Design review: an antibody Fv against a phage tail assembly protein

The target is a phage tail assembly protein from Gammaproteobacteria; the sequence shown may be only one domain of it.

Target sequence: MSSIEVELQHPISIDGAQVKILRLRRPKVRDMLGVEQGARSDAEKEIQLFANLCEVTPEQLLDLDMADYAKLQKAYQDFLS

Starting antibody, with each chain numbered sequentially from its first residue: VH: EVKLLESGPGLVQPSQTLSLTCTVSGFSLDEYNVSWVRQPPGKGLEWIAAITPAGDKNYNSALKSRLSINRDTSKSQVFLKMNSLQTEDTAIYFCTRFRQKEKLDYWGPGTMVTVSS VL: DIQMTQSPPSLSASLGDKVTITCQASQDIRKYLAWYQQKPGKAPRQLIRYTSKLALGTPSRFSGSGSGRDFSFSISNVASEDIASYYCLQYKNPPTFGAGTKLEIK

Folding the sequences together gives this model.
Amino acid sequence: MSSIEVELQHPISIDGAQVKILRLRRPKVRDMLGVEQGARSDAEKEIQLFANLCEVTPEQLLDLDMADYAKLQKAYQDFLS
Amino acid sequence: EVKLLESGPGLVQPSQTLSLTCTVSGFSLDEYNVSWVRQPPGKGLEWIAAITPAGDKNYNSALKSRLSINRDTSKSQVFLKMNSLQTEDTAIYFCTRFRQKEKLDYWGPGTMVTVSS
Amino acid sequence: DIQMTQSPPSLSASLGDKVTITCQASQDIRKYLAWYQQKPGKAPRQLIRYTSKLALGTPSRFSGSGSGRDFSFSISNVASEDIASYYCLQYKNPPTFGAGTKLEIK
């Protein structure tokens, strides 16, 4: 499975469109390397990682409802198992 | 190389339905939003519709009752339909791709649509 | 929907001037604002996104600032190639353009 679709209970705007579904691609080691290179908190690293995996910016993910962010966390964990 | 190209009827009559096609190359519709923007002659830009990688559809609120956006990802095409055309719908219609994460946007050259009796 | 009030509608400048164009949003759009340049007979091109981030190929004499509802776009050292119409676009949802500013050189 190359990506997981995450349906948002509270849609957000991405690039000028209201988005009801975010796609989280399968993480690779290179994705972790990209977020480990910086003076970032653990929360900021996770947000940057998910932004890269969803092909959006961290600023755009900050608009998510926390319940929807938790869905991204679950989708990420599902890839790790 | 990323490209977008609009095609349409050129001249249409009032009350008829406009059908426009945006053919894209160099990227997948599964990865990028594609939007339609129009510009009446001598006037400003008006965003009208978009379709997302997941197939979510978004419309200009004032035009929503007359608009339908669809796509065929296997043909790399995005379609726009507008019902009940009036002369005020005369404009150049552009399709465009924008992603905040990326440093460069892309536009087609536009296609002129004239709504006249 | 979010309305964008763009000022001025037209602007006349001498070469080398600094010019400023403003856009005011009817609602908070945080920083979801872009600036476009359009030359006659051409498609628009984005100069700036996310209020202040320059697009590829945008000269550094172009700048943007603001947040929330009040935004500015400036051109330092105006050159003849800057003759164009300029539009702001809020892209929080649904996107709306400002009415545009036509820049002319004296």

Every structure and every change in binding described here was computed, and none has been checked by measurement.

1. The first variant was VH N33R + VH T52I. N33, in CDR-H1, used its side chain to hydrogen-bond the backbone of target I14, at the edge of a strand. T52, in CDR-H2, made only light contact with target A17, Q18 and V19. Predicted affinity fell sharply, and the starting design remained the parent. The variant was not placed confidently, so its new contacts cannot be read. A likely reason is that arginine was too large and too charged for a spot that had held a small, neutral amide, but the pair does not show which swap did the harm.

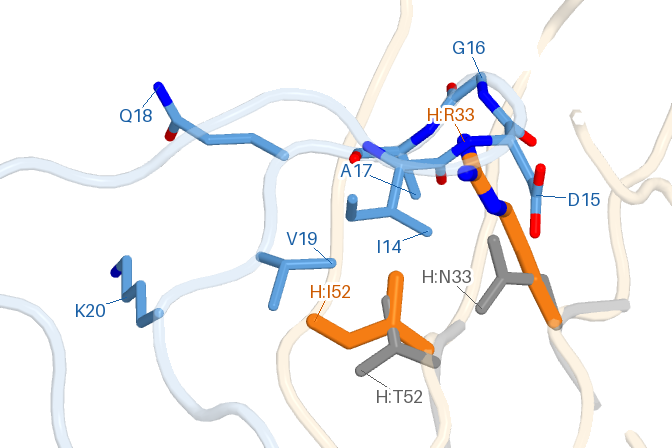
VH N33R + T52I laid onto the parent's pose, near target I14 to K20; old side chains are gray, new ones orange and target residues blue. Dashes in these pictures mark polar contacts in a single prediction; only those that persist from model to model count as bonds in the text.

2. Next came VH N58S + VL Y32H. N58, in CDR-H2, packed against target A17 and Q18, and its side chain hydrogen-bonded the Q18 backbone. Y32, in CDR-L1, packed against target Q60 and D63 and hydrogen-bonded both D63 and the backbone of E59. This variant was predicted to weaken binding, so the parent stood. S58 kept the bond to the Q18 backbone but lost the packing, while H32 kept only a loose touch on Q60 and D63. Both new side chains were smaller than the old ones, which probably cost contact surface on each side of the interface.

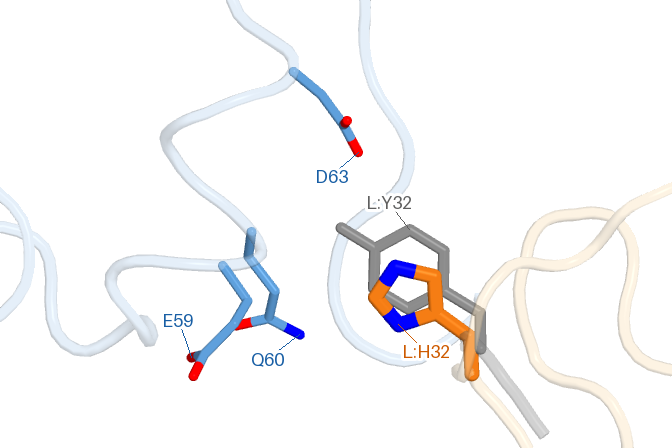
VL Y32H beside target E59, Q60 and D63.

3. VH D56R + VL Y50P followed. D56, in CDR-H2, packed on target K20 and hydrogen-bonded its backbone. Y50, in CDR-L2, packed on target E59, which lies on a helix. The pair was expected to reduce affinity severely, and the parent was kept. No reliable placement emerged for either new residue. The likeliest problem was charge: D56R set a positive side chain near the positive K20, where an acid had been. The loss of the Y50 ring may also have contributed.

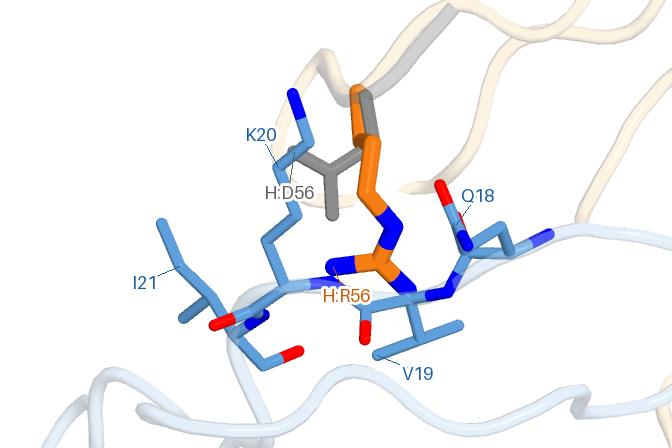
VH D56R laid onto the parent's pose, near target Q18, V19, K20 and I21.

4. VL R30I + VL P95D changed two light-chain loops. R30, in CDR-L1, formed a salt bridge with target D63, and P95, in CDR-L3, packed on target G16. Binding was predicted to weaken greatly, leaving the parent unchanged. The modelled position of the variant was too uncertain to show what replaced those contacts. Isoleucine carries no charge and could not have kept the salt bridge, a plausible reason for much of the loss, although P95D was not tested apart from it.

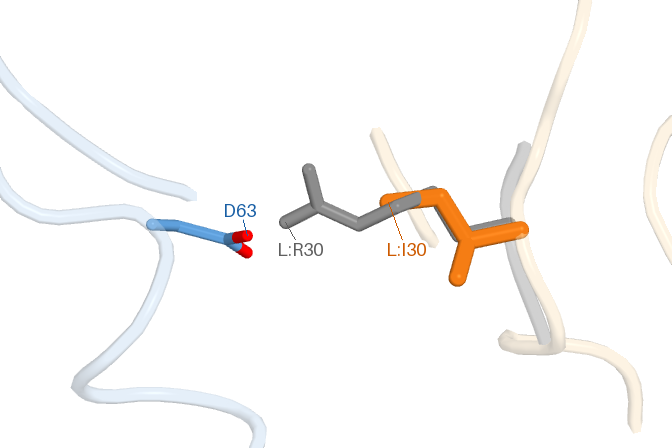
VL R30I laid onto the parent's pose, near target D63.

5. VH N33Q + VL P94F returned to CDR-H1 and added a change in CDR-L3. N33 still bonded the I14 backbone through its side chain, and P94 had no lasting contact with the target. This variant was predicted to improve binding, and both swaps were carried forward in a new parent. The Q33 side chain now hydrogen-bonded the backbone of target D15, and F94 came lightly against G16. Some contacts elsewhere disappeared, including the one between VL Y32 and D63. Glutamine is longer than asparagine but keeps the neutral amide, which may be why the site accepted it. The contacts do not fully explain the gain, nor do they divide it between the swaps.

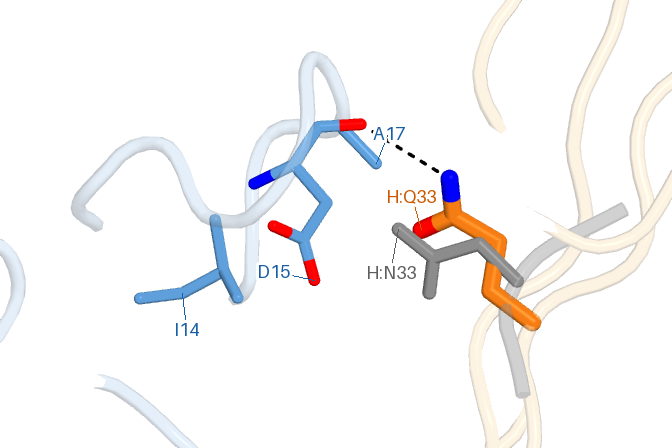
VH N33Q beside target I14, D15 and A17.

6. VH F98G + VL F94S removed an aromatic ring from each chain. F98, in CDR-H3, packed on target D15, and the newly added F94 lightly touched G16. Predicted affinity dropped steeply, so the parent was retained. The variant had no dependable pose from which to read new contacts. Glycine has no side chain to replace the F98 packing, which is the more likely cause given how little F94 touched, but the two swaps were never separated.

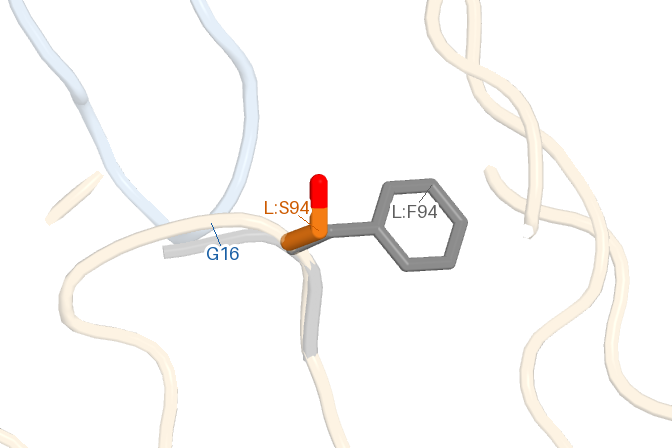
VL F94S laid onto the parent's pose, near target G16.

7. VH P53V + VH Q100G tested two heavy-chain loops. P53, in CDR-H2, hydrogen-bonded target R23 through its backbone. Q100, in CDR-H3, bonded D15 through its backbone, and it also hydrogen-bonded and packed on T57. Predicted binding was essentially unchanged, and the parent stayed in place. Both backbone bonds survived, while the T57 contacts went with the Q100 side chain. The side-chain bond from Q33 to the D15 backbone was also lost, and F94 gained a backbone bond with G16. The surviving backbone bonds may explain why the pair was tolerated.

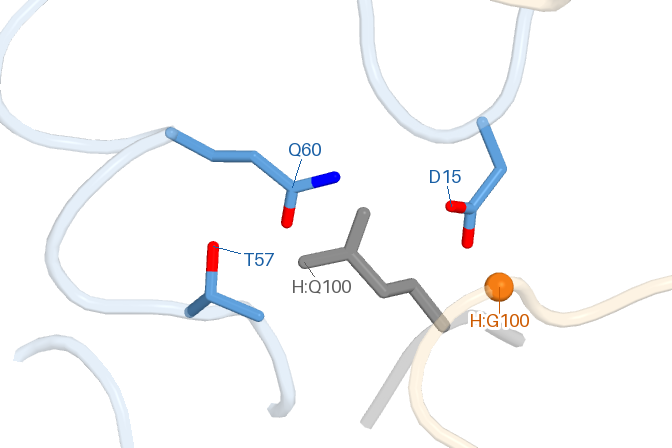
VH Q100G beside target D15, T57 and Q60.

8. VH A54F + VH D56E altered two nearby positions in CDR-H2. A54 packed on target I21, in a strand. D56 packed on V19 and K20, and its side chain hydrogen-bonded the backbones of K20 and I21. The variant was expected to enhance affinity, and both swaps entered the new parent. F54 spread across target E5, I21 and R23, whereas E56 kept its packing and the K20 backbone bond but gave up the one to I21. VL K53 also regained a salt bridge with E59. The broader surface of phenylalanine is a reasonable explanation for the gain, though D56E may have shared in it.

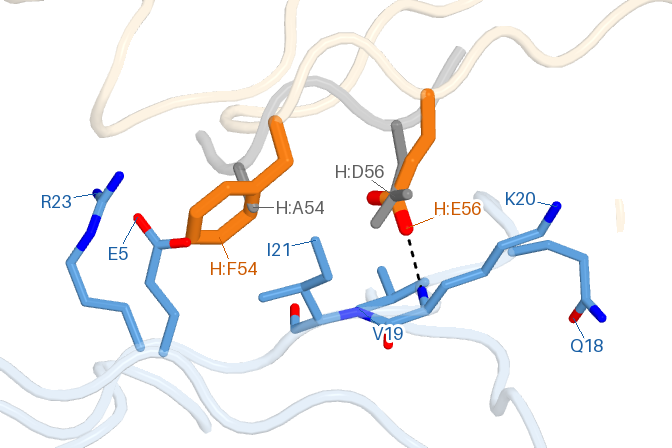
VH A54F + D56E beside target E5, Q18, V19, K20, I21 and R23.

9. VL R30E + VL Y50K changed the charge pattern facing the target's acidic residues. R30 held its salt bridge with D63, and Y50 packed on E59. The pair was predicted to impair binding badly, and the parent was not replaced. E30 now sat near D63 with the same negative charge. K50 kept the packing on E59 and added a salt bridge to it, and other salt bridges also formed, yet the prediction remained poor. Repulsion between E30 and D63 is the simplest reading.

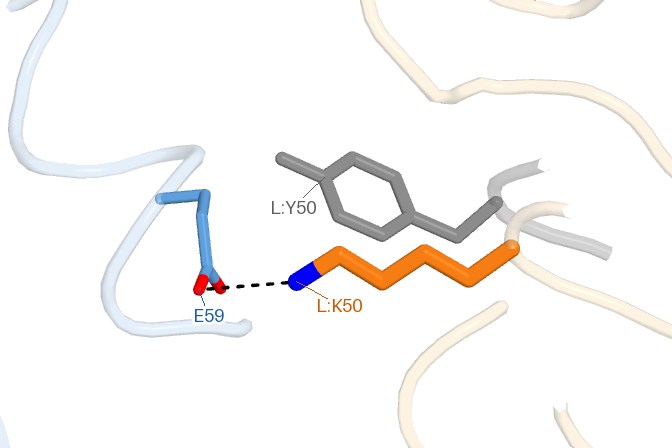
VL Y50K beside target E59.

10. VH N58R + VL Y32F paired a CDR-H2 swap with one in CDR-L1. N58 packed on A17 and bonded the Q18 backbone. Y32 hydrogen-bonded D63 and the E59 backbone. Predicted affinity fell by a large margin, and the parent was left as it was. R58 kept the Q18 bond but not the A17 packing, while F32 lost both hydrogen bonds and only grazed E59 and Q60. Nearby, D30 lost its backbone bond to R23, and E56 lost some of its hold on V19 and K20. The bulk and charge of arginine may have disturbed this patch, but this trial alone could not clear Y32F.

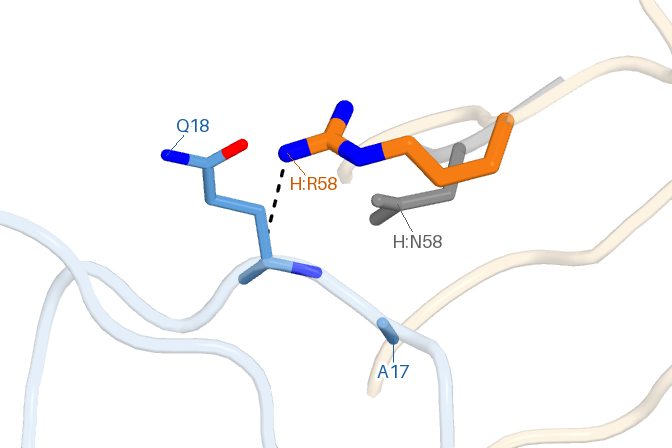
VH N58R beside target A17 and Q18.

11. VH E56I + VL Y50F removed polar groups from both chains. E56 packed on V19 and K20 and bonded the K20 backbone; Y50 packed on E59. This variant was expected to reduce affinity greatly, so the parent held. I56 made only slight contact with Q18 and K20, while F50 still packed on E59. Isoleucine has no charge or hydrogen-bonding group to offer K20, which makes E56I the likelier cause, though not a proven one.

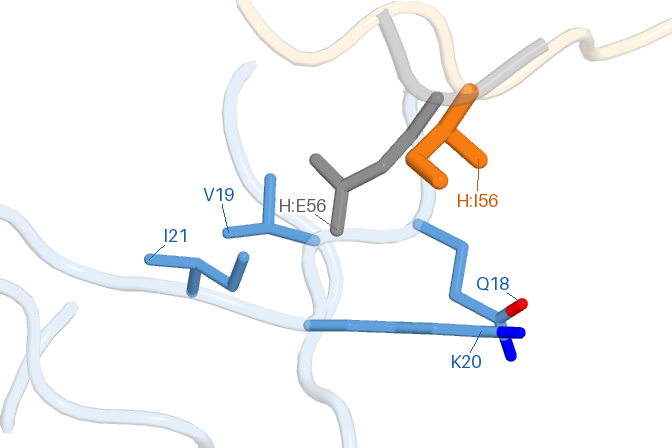
VH E56I beside target Q18, V19, K20 and I21.

12. VL Y50H + VL Y91R replaced two light-chain tyrosines. Y50, in CDR-L2, packed on E59. Y91, in CDR-L3, packed on D15 and shared a backbone hydrogen bond with G16. Predicted affinity barely moved, and the parent was kept. H50 exchanged packing for a hydrogen bond to E59, and R91 kept the G16 bond but lost the D15 packing. CDR-H3 gained salt bridges to E55 while losing several hydrogen bonds. These gains and losses may have roughly balanced.

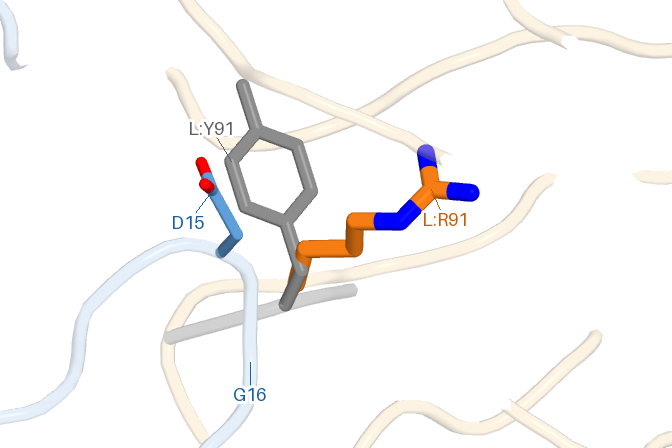
VL Y91R beside target D15 and G16.

13. VH D105N + VL Y32F came next. D105, late in CDR-H3, had no lasting contact with the target, and Y32 bonded D63 and the E59 backbone. The pair was predicted to strengthen binding, and both swaps were carried into the new parent. N105 still did not touch the target. F32 lost the hydrogen bonds of tyrosine but packed on E59 and Q60, while R30 gained a bond to the E59 backbone and K92 a salt bridge with D63. The ring packing of F32 is a plausible source of the gain; the contacts say nothing about what D105N contributed. Because Y32F appeared here in an improved variant, N58R becomes the stronger suspect in trial 10.

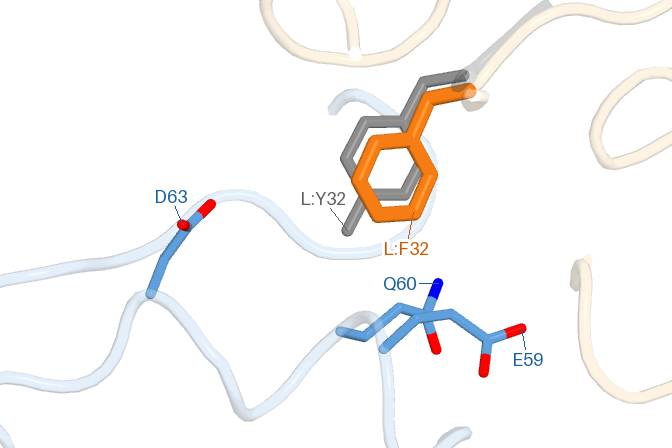
VL Y32F beside target E59, Q60 and D63.

14. VH F54Y + VL R30Y brought in two tyrosines. F54 packed on E5, I21 and R23. R30 bonded the E59 backbone through its side chain and held a salt bridge with D63. Binding was predicted to weaken, and the parent stood. Y54 kept all its packing and even added hydrogen bonds to E5 and R23, while Y30 packed on E59 without the salt bridge. Loss of the positive charge at position 30 is therefore the likelier reason, but F54Y was not isolated.

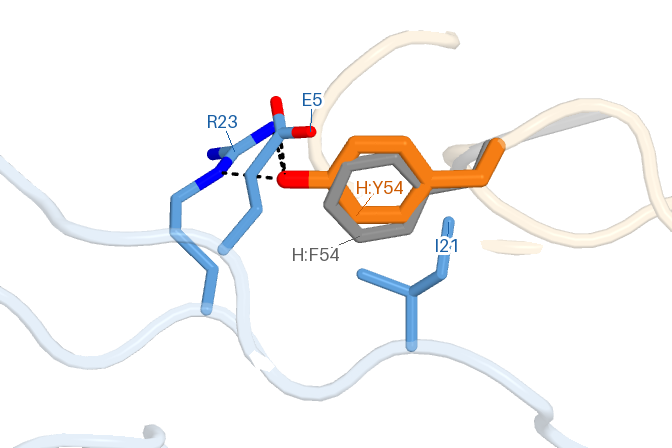
VH F54Y beside target E5, I21 and R23.

15. VH F98D + VL R30H changed one anchor on each chain. F98 packed on D15, and R30 kept its bond to the E59 backbone and its salt bridge with D63. The variant was expected to reduce affinity drastically, so the parent was unchanged. Its pose was too poorly defined to interpret. F98D would have put a negative side chain close to the negative D15, a probable source of trouble, although R30H may also have hurt.

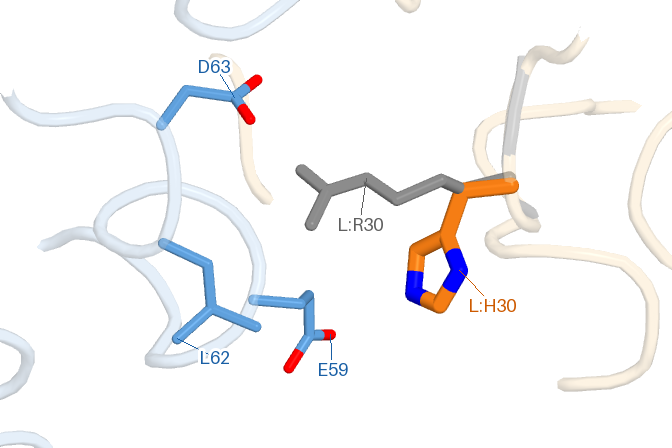
VL R30H laid onto the parent's pose, near target E59, L62 and D63.

16. VL F32I + VL Y91F altered CDR-L1 and CDR-L3. F32 packed on E59 and Q60; Y91 packed on D15 and shared a backbone bond with G16. The pair was predicted to impair binding, and the parent remained. I32 had no stable contact with the target, and the nearby bond from R30 to the E59 backbone and the K92 salt bridge with D63 were lost. F91 kept the contacts of Y91. The missing aromatic ring at position 32 is thus the better explanation.

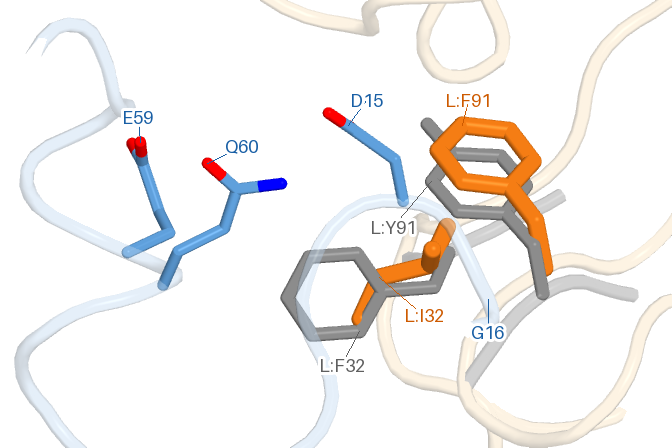
VL F32I + Y91F beside target D15, G16, E59 and Q60.

17. VH N58Y + VL P95N was the next variant. N58 packed on A17 and Q18 and bonded the Q18 backbone, while P95 packed on G16. Predicted affinity fell heavily, and the parent was retained. Y58 kept the listed contacts of N58. N95 exchanged the G16 packing for a side-chain bond to the D15 backbone, Q33 lost its own bond to that backbone, and E56 lost its packing on V19. Tyrosine's extra bulk may have strained the site, but the contacts do not settle which swap was responsible.

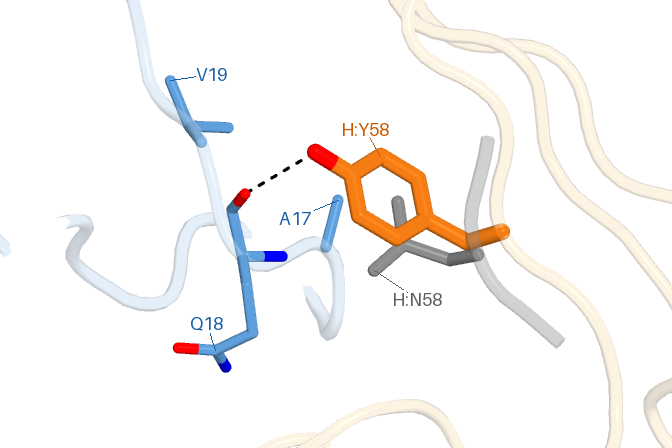
VH N58Y beside target A17, Q18 and V19.

18. VH N58H + VL F94H put a histidine in each chain. N58 made the same contacts as before, and F94 lightly touched G16. The variant was predicted to weaken binding severely, so the parent was kept. H58 still packed on A17 and Q18 but lost the bond to the Q18 backbone. H94 gained a backbone bond with G16, and K101 lost contacts with V56 and T57. The missing Q18 bond is a reasonable explanation, with F94H still a possible contributor.

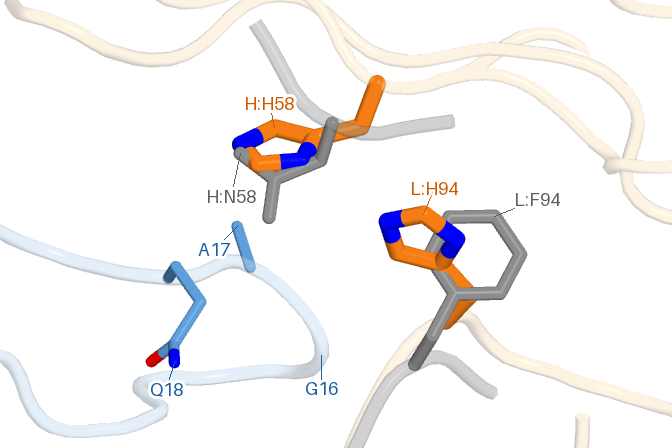
VH N58H + VL F94H beside target G16, A17 and Q18.

The best design overall was therefore the parent from trial 13. It carried VH N33Q, A54F, D56E and D105N with VL Y32F and P94F, and was predicted to bind far more strongly than the starting antibody.

Final antibody: VH: EVKLLESGPGLVQPSQTLSLTCTVSGFSLDEYQVSWVRQPPGKGLEWIAAITPFGEKNYNSALKSRLSINRDTSKSQVFLKMNSLQTEDTAIYFCTRFRQKEKLNYWGPGTMVTVSS VL: DIQMTQSPPSLSASLGDKVTITCQASQDIRKFLAWYQQKPGKAPRQLIRYTSKLALGTPSRFSGSGSGRDFSFSISNVASEDIASYYCLQYKNFPTFGAGTKLEIK

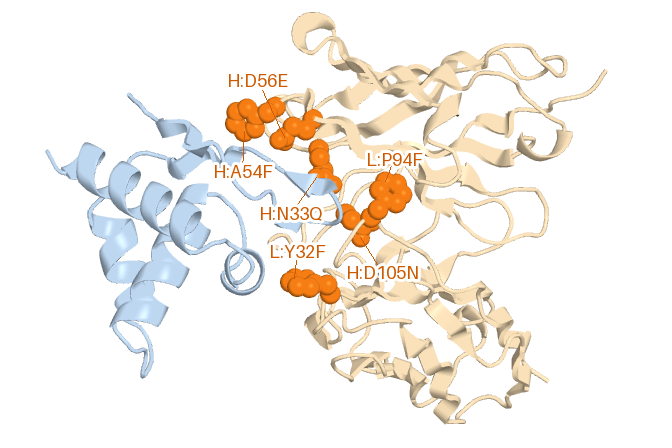
The whole final complex, with the target pale blue, the binder pale orange and the side chains that differ from the start shown as orange spheres.

What this target wants from a binder

On the heavy chain, the predictions favor a neutral amide at position 33, long enough to reach the D15 backbone. Position 54 suits a broad aromatic side chain over E5, I21 and R23; phenylalanine was in the best design, and tyrosine remains unresolved. Position 56 needs an acid beside K20, since the variants with arginine or isoleucine there fared very poorly. Asparagine is the safest choice at 58: serine, arginine, tyrosine and histidine all appeared in weaker variants, though always with a second swap. F98 should stay to pack on D15, as neither glycine nor aspartate came through well. The side chain of Q100 looks less critical, provided its backbone bond to D15 survives.

On the light chain, position 30 calls for arginine, whose positive charge faces D63 and the neighboring E59. Isoleucine, glutamate, tyrosine and histidine all came with predicted losses. Position 32 favors a flat aromatic ring against E59 and Q60, and phenylalanine served better than histidine or isoleucine in the pairs tried. P95 is best left alone beside G16. Positions 50 and 91 appear more forgiving, because Y50H and Y91R together changed little. Phenylalanine at 94 belongs to the best design, but its own contribution is unknown, as is that of asparagine at VH 105.

The main things to avoid are negative charge near D15 or D63, positive charge near K20, and the loss of packing or of the bond to the Q18 backbone around N58. An added hydrogen bond or salt bridge is not enough by itself: several variants gained one and were still predicted to bind less well. Most swaps were tested in pairs, so single-swap versions would be the clearest way to test these lessons.